Client: The target is a eukaryotic glutaredoxin domain-containing protein: MGDCFSSGGGGEGSSGVSKEDAKKLVDDEIAGNKVVVFSKSYCPHCKKAKAALDSIGVEYKVIELDGRGDCDTIQDYLNQLTGARTVPRVFIDGKCIGGGSETVALKNSGELQKMIASTNPLPTKVEGAEEEGGGGGGGLHHD

The starting antibody Fv, numbered sequentially along each chain, is: VH: QITLKESGPTLVKPTQTLTLTCTFSGFSPDDDVNDDSWIRQPPGKALEWLALIEYNDKKSNNPSLKSRLTVTKDTSKNQVVLTMTNMDPVDTATYYCARLDLDDIKVYWGQGTLVTVSS VL: DIQMTQSPSSLSTSVGDRVTITCRASQGIDKRLAWYQQKPGKAPKLLIYEASKLQSGVASRFSGSGSGTDFTFTISSLQPEDVATYFCQQQRLGTYTFGQGTKLEIK

Predicted starting complex, target first:
Amino acid sequence: MGDCFSSGGGGEGSSGVSKEDAKKLVDDEIAGNKVVVFSKSYCPHCKKAKAALDSIGVEYKVIELDGRGDCDTIQDYLNQLTGARTVPRVFIDGKCIGGGSETVALKNSGELQKMIASTNPLPTKVEGAEEEGGGGGGGLHHD
Amino acid sequence: QITLKESGPTLVKPTQTLTLTCTFSGFSPDDDVNDDSWIRQPPGKALEWLALIEYNDKKSNNPSLKSRLTVTKDTSKNQVVLTMTNMDPVDTATYYCARLDLDDIKVYWGQGTLVTVSS
Amino acid sequence: DIQMTQSPSSLSTSVGDRVTITCRASQGIDKRLAWYQQKPGKAPKLLIYEASKLQSGVASRFSGSGSGTDFTFTISSLQPEDVATYFCQQQRLGTYTFGQGTKLEIK
């Protein structure tokens, strides 16, 4: 889906040194922002997710992974966290709702608007749900 | 059923301003997430990208032509317009519009219109 | 400006042969590269985006690879309908530069 290379045409040195930094970045961003999109700026699926969020007027934080030296390390951690390495990875209240298709489906059903309006944080970790088996919404891992 | 059609003058004199309109037809009314581009091709030569207007209205112009180019979008008319100032015979080319439809991740092209710049 | 250099500028080969076309960017462009096919008198057609992803409906004999500055387009087994000019296009940082094209013919 979205392969990752750092700017300048290759992976930056060893990413093993930055694993804890990548984990901290991801965890801090999803905890500190109502809506976070991990993205690559050229990816059509990422544009699709952003357009869905724009259409309902929600403010969201974008982390563009293309051009980052820690891109692969961040995607590896997102894979551990959500079960999918691909972009976009969309989080609401610290919980992954999936990628572009899942975000559009939730917008079209009206559920995305409800999630944005909710003041109750979604569970970040549920057996057989969004977090461990459920990255990418209701159809991804637990299916 | 899906079409893009370039319209405008086919003959332009040096120094004049060219205005080309791309009209989109056959797209679903709900299909409003698109990136739209203008590209040209001089006879027998390579394609040259001119301008892009993205779904969020971000605009990008070819930097070698940037002061000469303006791209605008009118969603109520399903149109994208290119304006190019100070035309010169070297600008003689077939001009294309193209659309990346982000719903199906496809690029659609118009048939192109030849614009000749001569006195 | 990012310049794109395609190689070769023209190529003549036989049906069934493997065709390889390369594209080099003057600066790193990650995987922001597309390959287009243009038949005489027609508008271009997108074949490959993000360096290696096939556009829907494109035959599996077409493929792309590469990252950074060096990219390769391959037709695994040339067919008569593949006679065309092929262009790469880079899409980094709000610029969208095409290569000069490779004209492919069948002997």
């Amino acid at each position: 889906m979205g392969d990752c290379f750092s700017s300048g045409g290759g992976g930056e040195g060893s990413s093993g040194v930055s694993k804890e930094d990548a984990k901290k970045l991801v965890d801090d961003e999803i905890a500190g922002n109502k809506v976070v999109v991990f993205s690559k700026s050229y990816c059509p699926h990422c544009k699709k997710a952003k357009a869905a969020l724009d259409s309902i007027g929600v403010e969201y934080k974008v982390i563009e992974l293309d051009g980052r030296g820690d891109c692969d390390t961040i995607q590896d951690y997102l894979n551990q966290l959500t079960g999918a390495r691909t972009v976009p990875r969309v989080f609401i209240d610290g919980k992954c709702i999936g990628g572009g298709s899942e975000t559009v489906a939730l917008k079209n059903s009206g559920e995305l608007q409800k999630m944005i309006a909710s003041t109750n944080p979604l569970p970040t970790k549920v057996e057989g749900a969004e977090e461990e088996g459920g990255g990418g919404g209701g159809g991804l891992h637990h299916d | 059923q899906i079409t893009l059609k370039e319209s405008g003058p086919t003959l332009v004199k040096p120094t004049q301003t060219l205005t080309l309109t791309c009209t989109f037809s056959g797209f679903s009314p709900d299909d409003d997430v698109n990136d739209d581009s203008w590209i040209r091709q001089p006879p027998g030569k390579a394609l040259e990208w001119l301008a892009l207007i993205e779904y969020n209205d971000k605009k990008s112009n070819n930097p070698s032509l940037k002061s000469r180019l303006t791209v605008t979008k009118d969603t109520s008319k399903n149109q994208v317009v290119l304006t190019m100032t100070n035309m010169d015979p070297v600008d003689t080319a077939t001009y294309y519009c193209a659309r990346l439809d982000l719903d199906d991740i496809k690029v659609y092209w118009g048939q192109g219109t030849l614009v000749t710049v001569s006195s | 400006d990012i310049q794109m250099t395609q190689s070769p500028s023209s190529l003549s080969t036989s049906v069934g042969d493997r065709v390889t076309i390369t594209c080099r960017a003057s600066q790193g462009i990650d995987k922001r590269l597309a390959w287009y096919q243009q038949k005489p008198g027609k508008a271009p057609k997108l074949l490959i985006y993000e360096a290696s992803k096939l556009q829907s409906g494109v035959a599996s004999r077409f493929s792309g690879s590469g990252s950074g500055t060096d990219f390769t387009f391959t037709i695994s087994s040339l067919q008569p309908e593949d006679v065309a000019t092929y262009f790469c296009q880079q899409q980094r940082l709000g610029t969208y530069t095409f290569g000069q094209g490779t004209k492919l013919e069948i002997k």

Consultant: All the structures and outcomes here are computed predictions, with no experiment behind them.

Client: Rate heavy-chain E54→D with L102→D as a modification to binding.

Consultant: Very harmful, most likely, compared with the start. E54 in CDR-H2 forms a salt bridge with target K47, while L102 in CDR-H3 rests against target P44 and K47. The variant has no reliable modelled pose. A shorter acid may not reach the lysine, and a charge may spoil the leucine's packing, but the two effects can't be separated here.

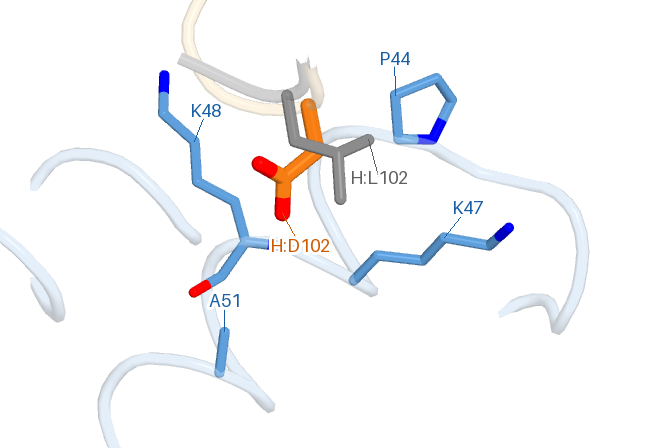
Heavy-chain L102→D overlaid on the earlier pose, with the old side chain gray, the new one orange, and target P44, K47, K48 and A51 blue. Here and below, any dashes link polar atoms that lie close in one sampled model; only those that persist from model to model count as bonds in the text.

Client: I'm curious whether heavy-chain L102→E alone holds the target more firmly than the start does.

Consultant: No, far less firmly, by prediction. Again no trustworthy pose emerges. An acid might seem a good partner for target K47, but this spot apparently needs a nonpolar group against target P44 and the lysine's hydrocarbon stem.

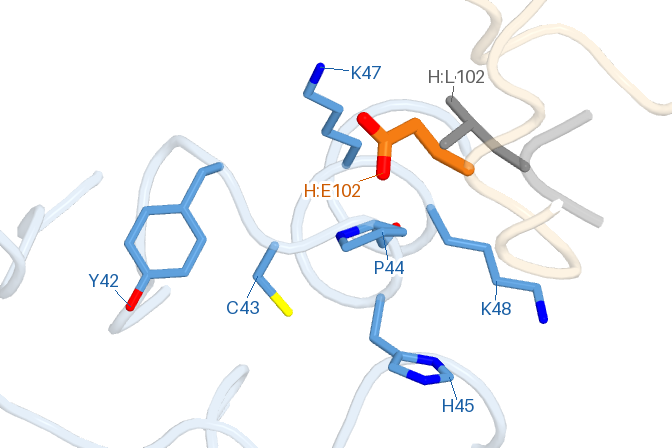
Heavy-chain L102→E overlaid on the earlier pose, near target P44, H45, K47 and K48.

Client: Claim: the variant with light-chain K53→T and R92→Q binds better than the start. Agree or disagree?

Consultant: Agree, it's predicted to bind better. K53 in CDR-L2 lies against target M1, whereas threonine finds no lasting partner. Neither residue at 92, in CDR-L3, holds a contact. The pose shifts and light-chain K31 meets target S7, but that hardly explains the gain, and neither mutation can take sole credit. Both carry forward in the best design so far.

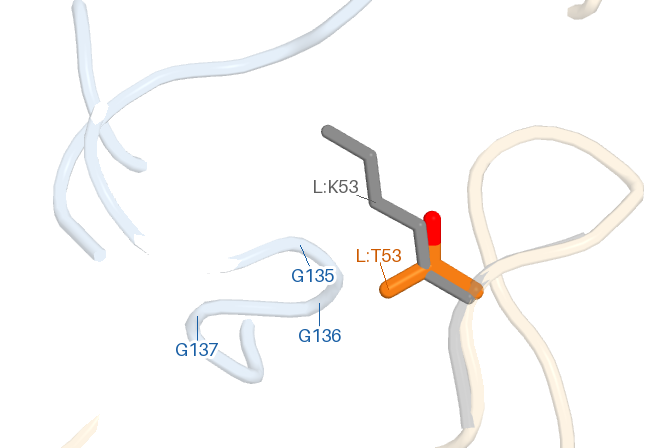
Light-chain K53→T, with the old binder overlaid on the new pose, near target G135, G136 and G137.

Client: Would heavy-chain K106→L with light-chain L54→K make that binder better?

Consultant: Probably not; it looks far worse in the predictions, with no dependable pose. Neither K106 in CDR-H3 nor L54 in CDR-L2 steadily touches the target beforehand, so contacts don't explain it. One or both may support the shape of the loops.

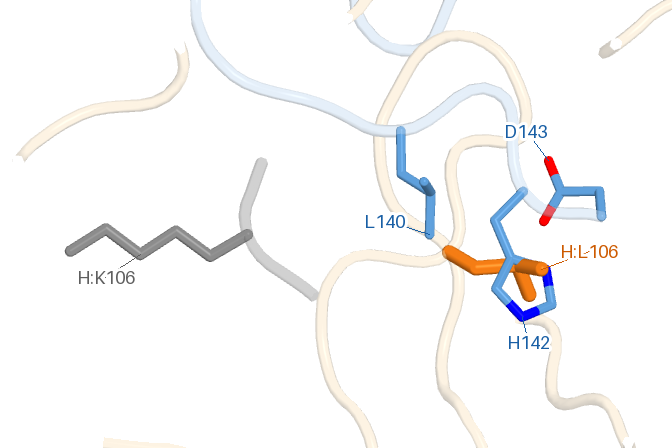
Heavy-chain K106→L overlaid on the earlier pose, near target L140, H142 and D143.

Client: Is heavy-chain L100→F harmful or helpful?

Consultant: Neither, the predictions suggest. This CDR-H3 leucine has no regular partner, while the larger ring reaches target P44. As the pose adjusts, heavy-chain L102 meets target K48 and light-chain R32 hydrogen-bonds to target S41. The added contacts bring no clear advantage, so L100 stays.

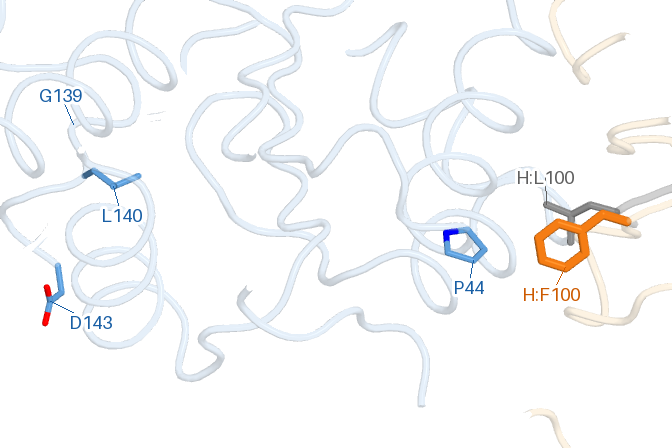
Heavy-chain L100→F with target P44, G139, L140 and D143.

Client: How do you rate heavy-chain L100→V with light-chain Q91→L?

Consultant: Harmful to predicted binding. Valine, like leucine, makes no steady contact, and position 91 in CDR-L3 goes from grazing target D143 to grazing target Y42. The pose moves, parting light-chain K31 from target S7. These small changes don't show which mutation is responsible, and neither is kept.

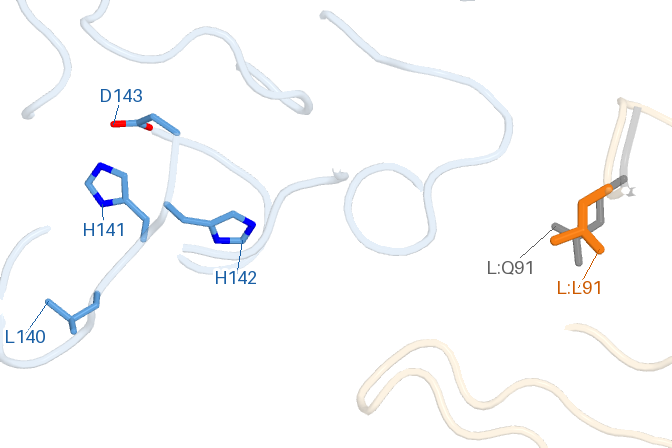
Light-chain Q91→L with target L140, H141, H142 and D143.

Client: I wonder whether heavy-chain D103→L gives a firmer hold than the best design so far.

Consultant: No, the modelled hold is about as firm. The CDR-H3 aspartate only brushes target K48, while leucine settles against it in a shifted pose. Better packing may be offset by losing a charge that attracts the lysine. The mutation isn't adopted from this variant.

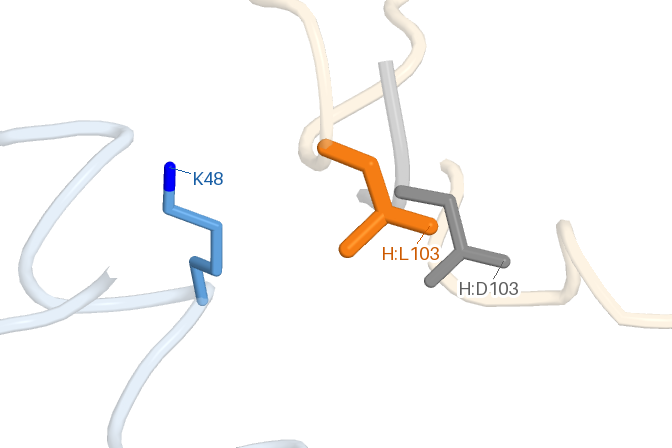
Heavy-chain D103→L with target K48.

Client: Claim: light-chain T53→Y makes a better binder. Agree or disagree?

Consultant: Disagree; it's computed to be about equal. Unlike threonine, tyrosine reaches target F5, a natural partner for an aromatic ring. The binder shifts, bringing heavy-chain L100 against target P44 but taking light-chain E50 off target C4. The gains and loss may cancel, and T53 stays.

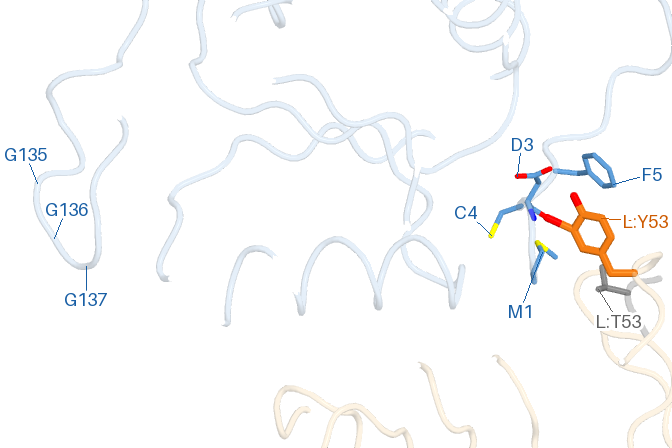
Light-chain T53→Y with target M1, D3, C4 and F5.

Client: Would heavy-chain I105→E improve the binder?

Consultant: Probably not; predicted binding looks unchanged. This CDR-H3 position trades nonpolar contact with target P44 for a hydrogen bond to target H45. In the altered pose, heavy-chain L102 meets target K48, and light-chain R32 meets target P44 but loses its salt bridge to target D66. Light-chain K31 and E50 also leave target S7 and C4, respectively. It seems an even exchange, so I105 remains.

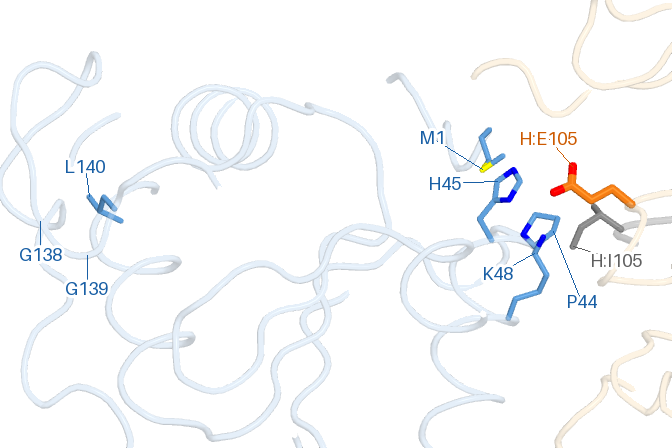
Heavy-chain I105→E with target P44, H45 and K48.

Client: Is light-chain T53→I harmful or helpful?

Consultant: Neither, going by the predictions. Isoleucine engages the target no more steadily than threonine, so its extra nonpolar surface presumably goes unused. The pose shifts and light-chain K31 loses target S7 at no evident cost. T53 is retained.

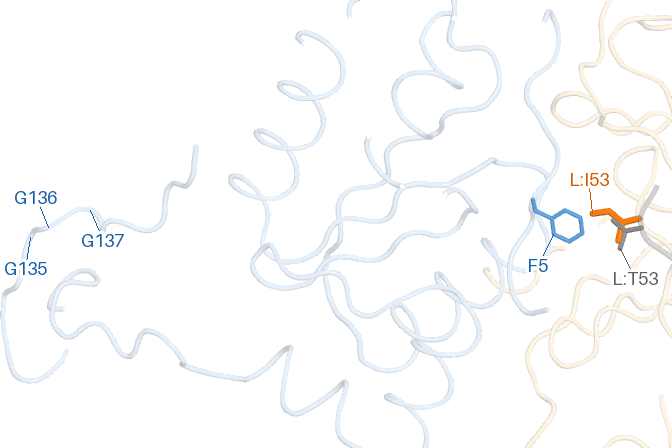
Light-chain T53→I with target F5, G135, G136 and G137.

Client: Rate heavy-chain I105→T together with light-chain Q89→I.

Consultant: Neutral for predicted binding, so neither is kept. Threonine leans on target H45 where isoleucine leans on target P44, and position 89 in CDR-L3 has no stable contact either way. The pose moves, and light-chain R32 again loses its salt bridge to target D66 without a net penalty, hinting that the pairing contributes little.

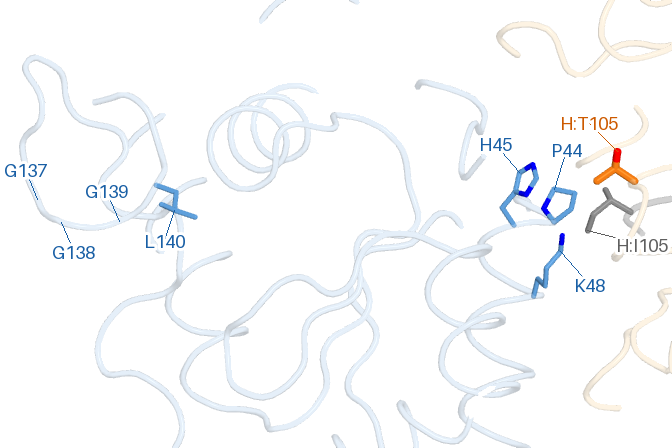
Heavy-chain I105→T with target P44, H45 and K48.

Client: I'm curious whether heavy-chain Y55→D leaves the target more firmly bound.

Consultant: No, it's expected to be far less firmly bound. Y55 in CDR-H2 covers target K47 and A51 on a helix, and with aspartate there is no convincing pose. A small acid probably can't replace that broad ring, and it may crowd negative charge near heavy-chain D35 and E54, the acids that pair with target K47.

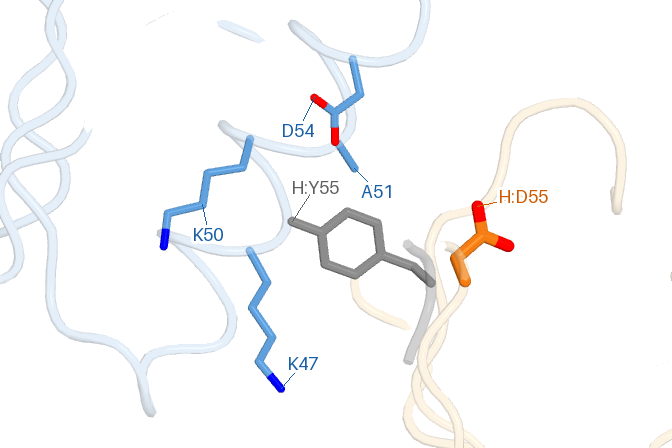
Heavy-chain Y55→D overlaid on the earlier pose, near target K47, K50, A51 and D54.

Client: Claim: light-chain R32→A beats the best design so far. Agree or disagree?

Consultant: Agree, its modelled binding is better. R32 in CDR-L1 sits against target Y42 and forms a salt bridge with target D66. Alanine keeps only the Y42 contact. As the pose shifts, light-chain K31 leaves target S7, while light-chain D30 closes against target K40 and D66, forming a salt bridge with the lysine. Removing the bulky arginine plausibly lets the loop seat better. A32 carries forward.

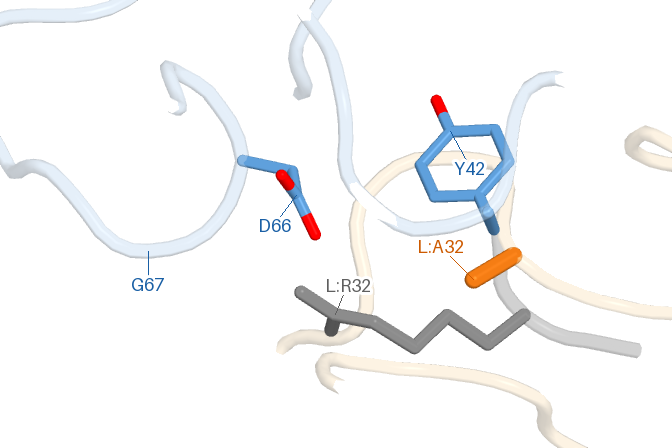
Light-chain R32→A with target Y42, D66 and G67.

Client: Would heavy-chain D103→L with light-chain Q92→R make this binder better?

Consultant: Probably, yes; predicted binding improves, and both are kept. L103 packs against target K48, which aspartate only skims. Q92 by now hydrogen-bonds to target D66, including its backbone, and arginine replaces those bonds with packing and a salt bridge. Light-chain E50 gains target C43, while light-chain D30 stops packing against target K40 but keeps their salt bridge. Light-chain L93 loses its backbone hydrogen bond to target S41.

Since D103→L alone is neutral earlier, arginine may be the main contributor, taking over the acid that light-chain R32 has vacated. Neither mutation is isolated in this background, though.

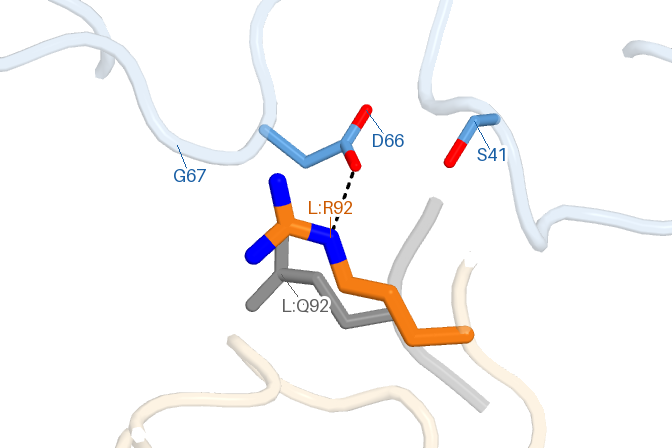
Light-chain Q92→R with target S41, D66 and G67.

Client: Which design is best overall?

Consultant: That last variant: VH: QITLKESGPTLVKPTQTLTLTCTFSGFSPDDDVNDDSWIRQPPGKALEWLALIEYNDKKSNNPSLKSRLTVTKDTSKNQVVLTMTNMDPVDTATYYCARLDLLDIKVYWGQGTLVTVSS VL: DIQMTQSPSSLSTSVGDRVTITCRASQGIDKALAWYQQKPGKAPKLLIYEASTLQSGVASRFSGSGSGTDFTFTISSLQPEDVATYFCQQQRLGTYTFGQGTKLEIK

It carries heavy-chain D103→L and light-chain R32→A and K53→T, with light-chain 92 back to its starting arginine. It is predicted to bind far better than the start, through a confidently modelled interface.

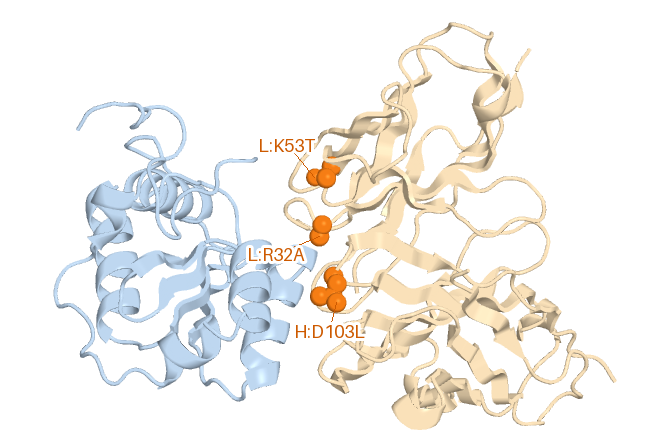
The final complex, with the target pale blue, the binder pale orange, and side chains that differ from the start as orange spheres.

Client: What does this target want from a binder?

Consultant: Along the target helix bearing P44, H45, K47, K48 and A51, the predictions favor nonpolar or aromatic cover from heavy-chain V33, Y55, L102, L103 and I105, with acids at heavy-chain 35 and 54 pairing with target K47. Heavy-chain 105 also tolerates polar side chains.

At the target's loops, they favor an acid at light-chain 30 for target K40, a small residue at light-chain 32 against target Y42 and, in that setting, arginine at light-chain 92 for target D66. Light-chain Y49 and E50 add packing around target P44, while light-chain 53 accepts threonine, tyrosine or isoleucine about equally.

They argue against acids at heavy-chain 55 and 102, despite the nearby target lysines. They also disfavor heavy-chain K106→L combined with light-chain L54→K, and heavy-chain L100→V combined with light-chain Q91→L, even though those positions have little or no contact with the target.